# A helical minibinder against a Breznakibacter antitoxin

Our target was a putative antitoxin component of a toxin-antitoxin system, a TIGR02293 family protein from Breznakibacter xylanolyticus. The sequence used may represent a single domain of it.

Target sequence: MIATLGGNVTWNNMKEKVAFIRHGLPDESIEAIGQKANLPVRQLLEYMGVAQTTYNKKKREHERMDSRNSELVLVLSEVLDFGIEVFSQEQEKFQRWLKKSNVSLGGVSPESLFDSITGIDEVRNALYRLEYGNMA

The starting design, a minibinder of 94 residues: GIAEVRAIIAELKARIALTKVQIPEQAQFIADLKALAKALKDAGDDSGAGKDERRFTSDLLETSKDFYELLGSKLAKYKQLLKEAQAELARLLS

Structure prediction before any mutation:
Amino acid sequence: MIATLGGNVTWNNMKEKVAFIRHGLPDESIEAIGQKANLPVRQLLEYMGVAQTTYNKKKREHERMDSRNSELVLVLSEVLDFGIEVFSQEQEKFQRWLKKSNVSLGGVSPESLFDSITGIDEVRNALYRLEYGNMA
Amino acid sequence: GIAEVRAIIAELKARIALTKVQIPEQAQFIADLKALAKALKDAGDDSGAGKDERRFTSDLLETSKDFYELLGSKLAKYKQLLKEAQAELARLLS
């Protein structure tokens, strides 16, 4: 299982993942996630609580992301990779699922939970239930 | 090799079996959601809560229909992949 983010960042085990989080992911990672999920970068920044101007400055100056945002981006990337696989690469259906209210998440949309590791984990669990026999 | 192809075949068979169970369950879930949507419409609750409940049910109905279509596509794909894997196994054993 290899996850790939922009800037040639890859990991295939937990130890490498933790090391990338501590070091800080490159600014290109947000764009790579947007491409995977067919989501605009602005939307991803909103999920993460990162101002557009802060992101633009860090990108211009090639600053690495802090540990919190790096972990969020990394975990979000994994869930989005899993989700598009669950949806057999049918991006329109996956995007609709991300935006619509969901009973297995207590009536909120999956994308509304992307602002925390706990919320992203709940989305991962909902995707797992779709793939392995529980209803959405 | 042979062992790897046999593992793929076993996985595909398990996926097919699961998908065949999921399809009628999803169809029933959609039928239940349609009945609920009708009941909510007939109740006519125009409060904020009533409107939210109708929106929630409509959203769920739409994504449930998407998932039903996806299950059908997945079943067809798994059956084709199984056929290909079985042919590869026969080739390796010949």
């Amino acid at each position: 299982m290899i996850a790939t983010l922009g800037g040639n960042v890859t990991w295939n085990n937990m130890k490498e993942k933790v090391a990338f989080i501590r070091h800080g992911l490159p600014d290109e990672s947000i764009e790579a996630i947007g491409q995977k999920a067919n989501l605009p970068v602005r939307q991803l920044l909103e999920y993460m609580g990162v101002a557009q101007t802060t992101y633009n400055k860090k990108k211009r100056e090639h600053e690495r992301m802090d540990s919190r945002n790096s972990e969020l981006v990394l975990v979000l990337s994994e869930v989005l990779d899993f989700g598009i696989e669950v949806f057999s690469q049918e991006q329109e259906k996956f995007q609709r699922w991300l935006k619509k209210s969901n009973v297995s998440l207590g009536g909120v949309s999956p994308e509304s939970l992307f602002d925390s590791i706990t919320g992203i984990d709940e989305v991962r669990n909902a995707l797992y239930r779709l793939e392995y026999g529980n209803m959405a | 090799g042979i062992a790897e192809v046999r593992a793929i075949i076993a996985e595909l068979k398990a996926r097919i079996a699961l998908t065949k169970v999921q399809i009628p369950e999803q169809a029933q879930f959609i039928a239940d959601l349609k009945a609920l949507a009708k009941a909510l419409k007939d109740a006519g609750d125009d409060s904020g809560a009533g409107k939210d409940e109708r929106r929630f049910t409509s959203d769920l109905l739409e994504t449930s229909k998407d998932f039903y279509e996806l299950l059908g596509s997945k079943l067809a794909k798994y059956k084709q992949l199984l056929k290909e894997a079985q042919a590869e196994l026969a080739r390796l054993l010949s």

The site on the target combined helices and loops. Its helices offered hydrophobic side chains, including V86, F87, W97 and L130, alongside the charged K93, R96 and E131. Its loops contributed E90, the stretch from K100 to V103, G107, G133 and M135. The binder laid its second helix across this surface, while its first helix met the target's C-terminal end.

Every structure and every change in binding here came from computation, with nothing measured at the bench. In each trial, a script made one or more swaps in the best design so far, which I will call the template.

## Beside the target's S101 loop

Trial 1 was F56I, in the binder's second helix, where the phenylalanine had rested against the target's S101, V103 and G107. After this swap, the binder was predicted to bind tighter, and the variant became the template.

The isoleucine touched only the target's S101, and the binder's D59 lost its salt bridge to the target's K100. The contacts therefore did not explain the gain. Perhaps a smaller aliphatic side chain sat more comfortably against the loop than a rigid ring.

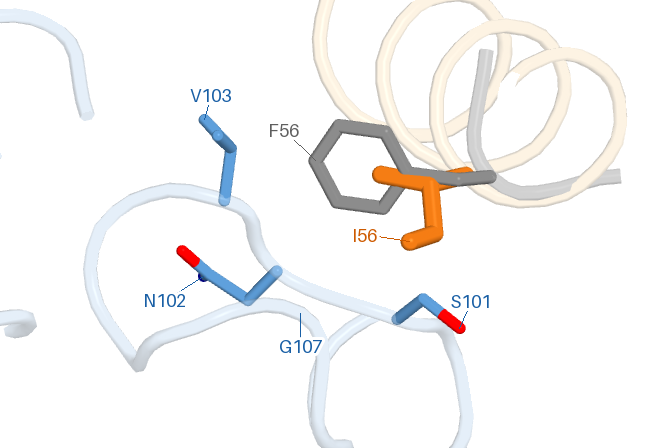
F56I beside the target's S101, N102, V103 and G107, with the old side chain in gray, the new one in orange and target residues in blue. These views use one predicted model apiece and draw its polar contacts as dashes; a bond that most other predictions lack is treated as absent in the text.

Trial 2 was I56V, which took a carbon from the isoleucine lying against the target's S101. This swap was expected to leave the complex about as stable as before, so the template kept I56. Valine still reached the same serine, which suggests that the extra carbon had contributed little.

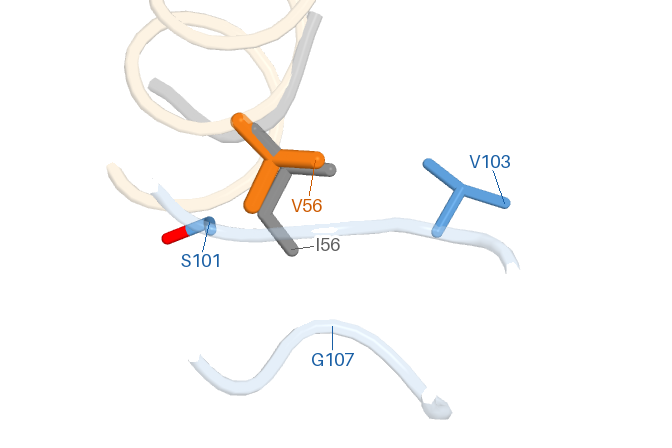
I56V, shown with the target's S101, V103 and G107.

## Along the binder's second helix

Trial 3 combined R55T and K74Y. The binder's R55 had made a hydrogen bond to the target's S101. Far along the helix, its K74 had made one to the backbone of the target's V86, plus a salt bridge to the target's E131. The computed verdict was strongly detrimental, and the template stayed as it was.

The variant could not be placed reliably on the target, so there were no new contacts to read. Each swap removed a long, positively charged hydrogen bond donor, and this trial could not divide the blame between them.

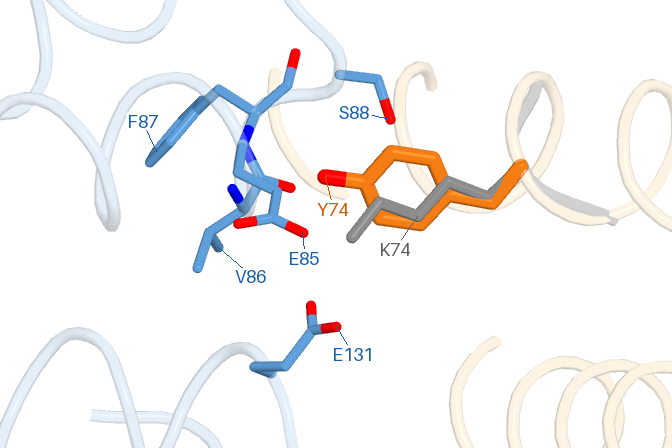
K74Y, with the variant laid onto the template's pose, near the target's V86, F87, S88 and E131.

Trial 4 paired F67M with S73D. The binder's F67 had leaned on the target's L130, and its S73 had only grazed the target's E90. Modelled in complex with the target, this variant seemed a weaker binder, and neither swap was kept.

The methionine reached both F87 and L130 of the target, while the aspartate put a negative charge close to the target's E90. Repulsion between the acids is a plausible cause, although losing the aromatic ring could also have mattered.

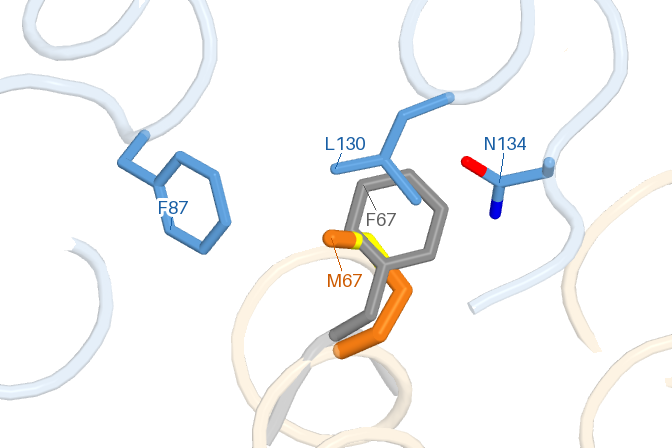
F67M among the target's F87, L130 and N134.

In trial 5, the swaps were D59S and E62Q. The binder's D59 had lain against the target's K100 and S101, hydrogen bonding to both the backbone and the side chain of that serine. Its E62 had rested on the target's R96 and formed salt bridges with both R96 and K100. Taken together, the swaps appeared to disfavor binding heavily in the prediction, and both were dropped.

No dependable arrangement of the complex emerged. Removing two negative charges opposite a basic patch probably cost attraction, and serine may have been too short to replace the aspartate's hydrogen bonds. Neither swap was tested alone.

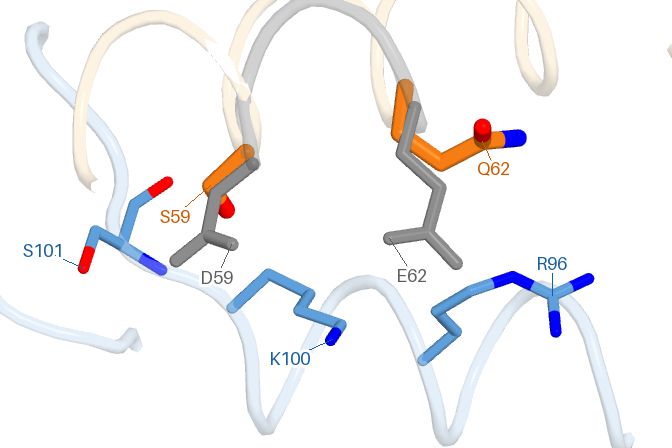
D59S and E62Q, superimposed on the template's pose, facing the target's R96, K100 and S101.

Trial 6 was D66I, one turn farther along. The aspartate had sat against the target's K93 and formed a salt bridge with the target's R96. The swap seemed to leave predicted affinity far lower, so D66 stayed.

The binder's position on the target became uncertain. Because this was a single swap, we can assign the loss to this position. The likely reason is that isoleucine offered no charge or hydrogen bonding group to the basic residues opposite it.

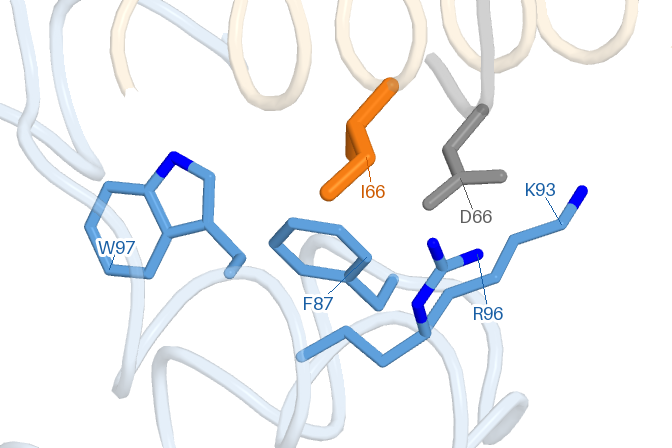
D66I with the target's F87, K93, R96 and W97.

Trial 7 was L60V, at a binder leucine that had touched the target's V103. With this swap, the modelled binder likely bound tighter, and V60 joined I56 in the template.

The valine kept the contact with the target's V103 and added its neighbor N102. A shorter side chain, branched close to the backbone, may have let the helix settle more snugly against the loop.

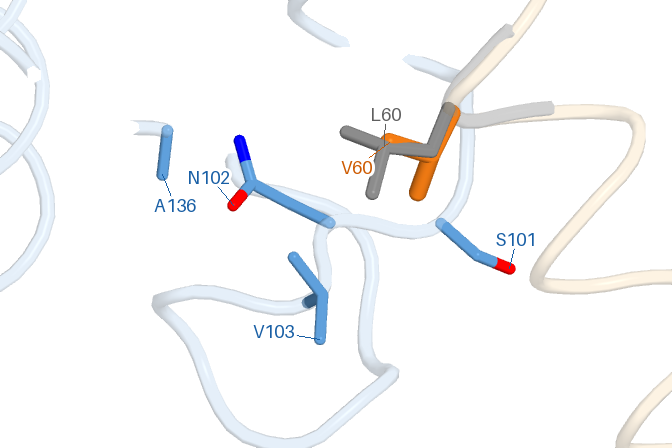
L60V next to the target's S101, N102, V103 and A136.

Trial 8 was D66Y. In the updated template, the aspartate still lay against the target's K93 and paired with its R96. This swap was expected to weaken the complex greatly, and it was not carried forward.

The prediction gave no trustworthy placement. Tyrosine can form hydrogen bonds, but it is bulky and neutral. With isoleucine and tyrosine both faring so badly, the simplest inference is that this spot favored a compact, negatively charged side chain.

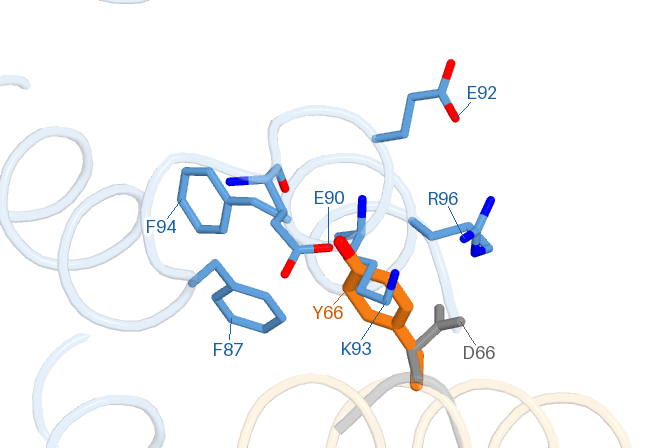
D66Y, overlaid on the template's pose, near the target's F87, E90, K93 and R96.

## Around the target's L130 and E131

Trial 9 combined R15I, in the binder's first helix, with F67R, in its second. R15 had formed a salt bridge with the target's E131, and had both touched and hydrogen bonded to the target's Y132. F67 had rested on the target's L130. The computation judged the pair severely detrimental, and the template was unchanged.

The variant had no well-defined binding position. Putting a charged arginine against a hydrophobic surface was probably costly, but the polar contacts of the binder's R15 were removed at the same time, so the cause remained open.

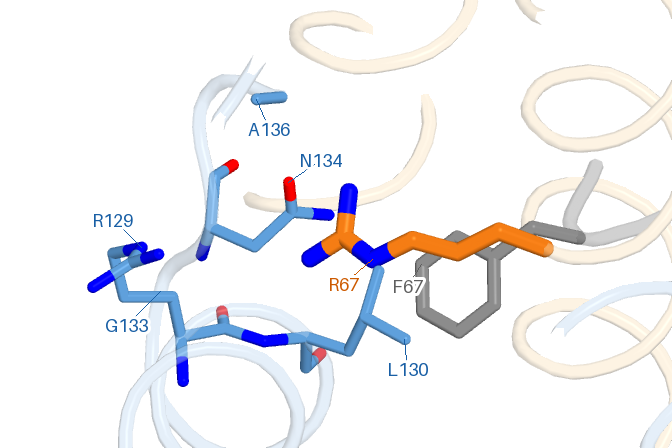
F67R, placed on the template's pose, beside the target's R129, L130, G133 and N134.

Trial 10 was Q22K, at a first-helix glutamine that had hydrogen bonded to the backbone of the target's L130. In the modelled complex, the variant seemed no different as a binder, and the template kept Q22.

The lysine bonded to the target's backbone at both L130 and E131. Either side chain can donate a hydrogen bond to a backbone carbonyl, which may be why they served about equally well.

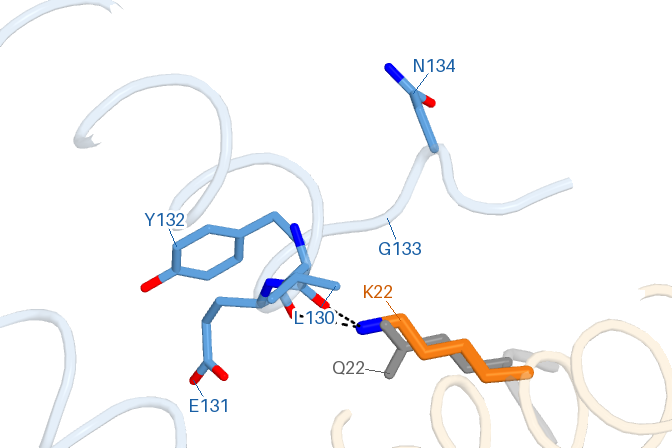
Q22K alongside the target's residues L130 through N134.

Trial 11 was K74S. This binder lysine had linked the backbone of the target's V86 with the side chain of the target's E131. Taken on its own, the swap appeared to disfavor predicted binding sharply, and K74 was retained.

The binder could no longer be positioned with confidence. Serine lacks both the reach and the charge of lysine, so it presumably could not span those partners. The same reasoning could account for trial 3, where neutral tyrosine stood here, although the effect of R55T remained unknown.

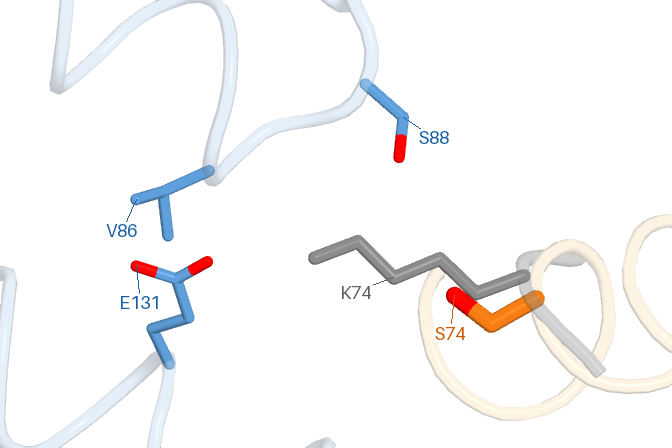
K74S with the target's V86, S88 and E131.

## The loops at the target's S101 and E90

Trial 12 was I56L. In the current template, the isoleucine touched the target's S101 and G107. It would seem that the swap left computed affinity where it was, so I56 stayed.

Leucine made the same contacts. Isoleucine, valine and leucine had now performed similarly, with phenylalanine behind, suggesting that a modest aliphatic group mattered more here than its exact branching.

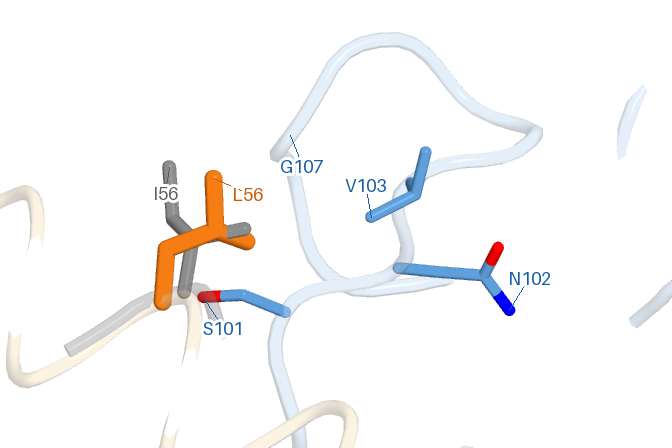
I56L against the target's S101, N102, V103 and G107.

Trial 13 brought together L70V and S73I. The binder's L70 had lain against the target's F87 and E90, while its S73 had only brushed that glutamate. After these swaps, the binder was predicted to hold the target more tightly, and both entered the template.

Valine preserved the leucine's contacts, and isoleucine made fuller contact with the target's E90. Elsewhere, the binder's F67 gained the target's V86 and F87, and its Q22 gained the target's G133. The binder's E62, meanwhile, lost its packing and salt bridge with the target's R96. Less bulk at one position and more at the next turn may have reseated the helix, but neither swap can take the credit alone.

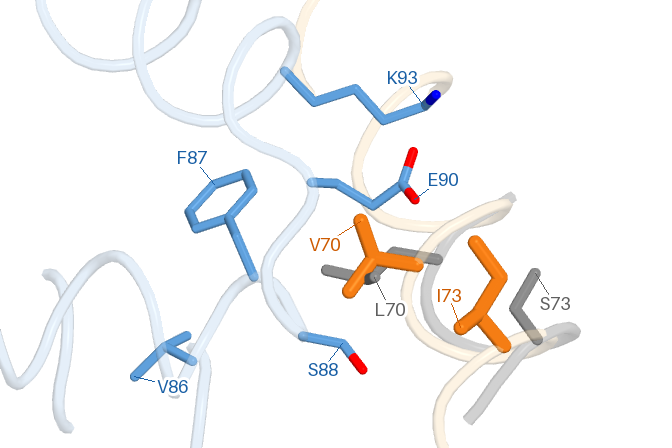
L70V and S73I opposite the target's V86, F87, S88, E90 and K93.

## The edges of the interface

Trial 14 was R15K, at the first-helix arginine that paired with the target's E131. The swap was expected to leave the strength of the complex essentially unchanged, and the template kept R15.

The lysine made no consistent contact with the target, and the binder's Q22 no longer rested on the target's G133. The arginine's salt bridge was apparently dispensable. That casts suspicion on F67R in trial 9, though lysine, unlike isoleucine, preserved the positive charge.

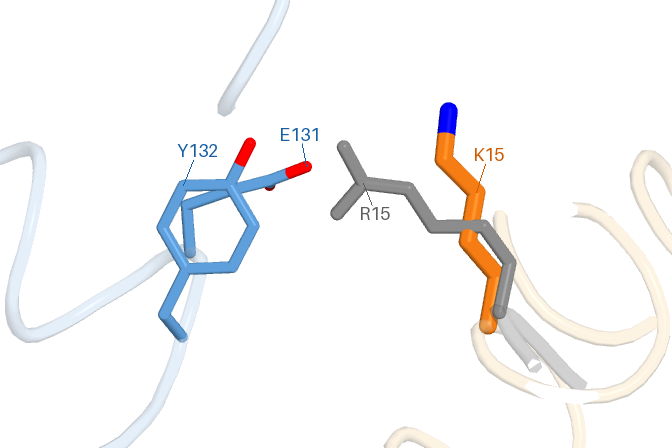
R15K near the target's E131 and Y132.

Trial 15 combined V60I and E69D, both in the second helix. The valine had touched the target's N102 and V103, and the glutamate had lain along the target's K93 in a salt bridge. The predicted effect was inconsequential, and neither swap was adopted.

Isoleucine touched only the target's V103, aspartate stayed against the target's K93 without the salt bridge, and the binder's I56 lost the target's G107. Unless the swaps offset each other, the lost contacts probably counted for little.

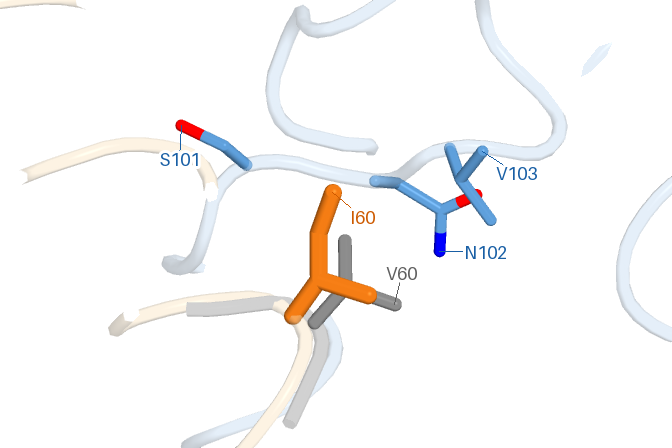
V60I beside the target's S101, N102 and V103.

Trial 16 was E25D, at a first-helix glutamate that had made only glancing contact with the target's G133. Modelled with the target, this variant seemed to bind much as before, and the template kept E25.

The shorter aspartate had no lasting contact, while the binder's E62 regained its salt bridge to the target's R96. Position 25 was probably too peripheral for the shortening to matter.

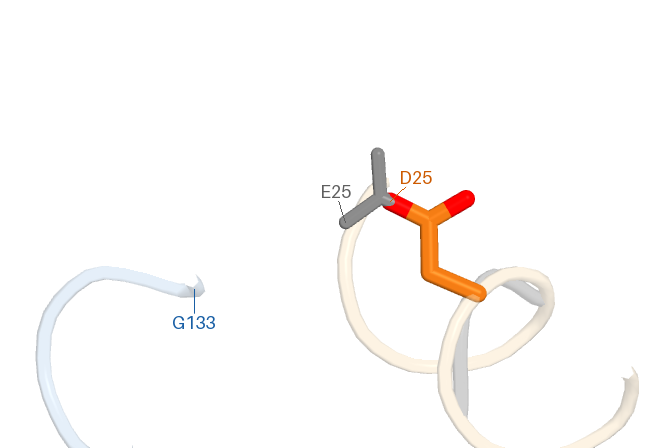
E25D and the target's G133.

## The whole interface

The best design overall came from trial 13 and carried F56I, L60V, L70V and S73I. It was predicted to bind far better than the starting design, and its interface was modelled with confidence.

Final sequence: GIAEVRAIIAELKARIALTKVQIPEQAQFIADLKALAKALKDAGDDSGAGKDERRITSDVLETSKDFYEVLGIKLAKYKQLLKEAQAELARLLS

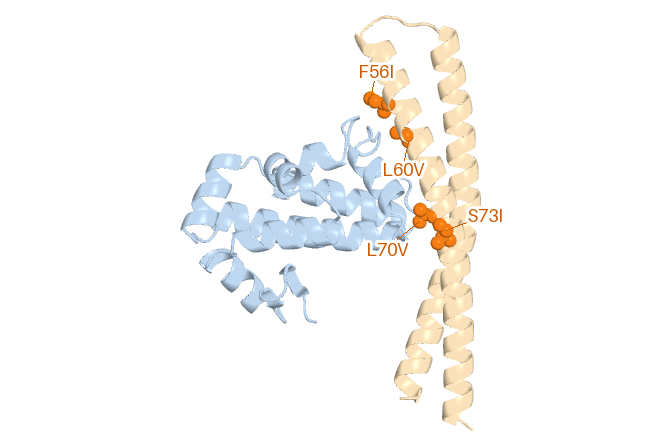
The whole final complex, with the target in pale blue, the binder in pale orange and the side chains that differ from the start as orange spheres.

So what did this target want from a binder? The predictions favored a helix with well-placed charges. The clearest cases were the binder's D66, a compact acid facing the target's K93 and R96, and its K74, a long base reaching the target's E131 and V86 backbone. The binder's acids D59 and E62, near the target's K100 and S101, also mattered, though their separate contributions were unresolved.

Around those charges, the predictions favored nonpolar side chains of moderate size. Binder position 56 accepted isoleucine, valine or leucine. Position 60 preferred valine to leucine and tolerated isoleucine in a paired swap. V70 and I73 helped as a pair, while F67 lay against the target's V86, F87 and L130. Positions 15, 22 and 25 of the first helix tolerated the single polar swaps tried.

The predictions argued against a bulky aromatic ring at binder position 56, against losing the charge at 66 or 74, and against neutralizing 59 and 62 together. More tentatively, since the evidence came from paired swaps, they also discouraged an acid at 73 beside the target's E90 and a charged side chain at 67 against the target's hydrophobic patch.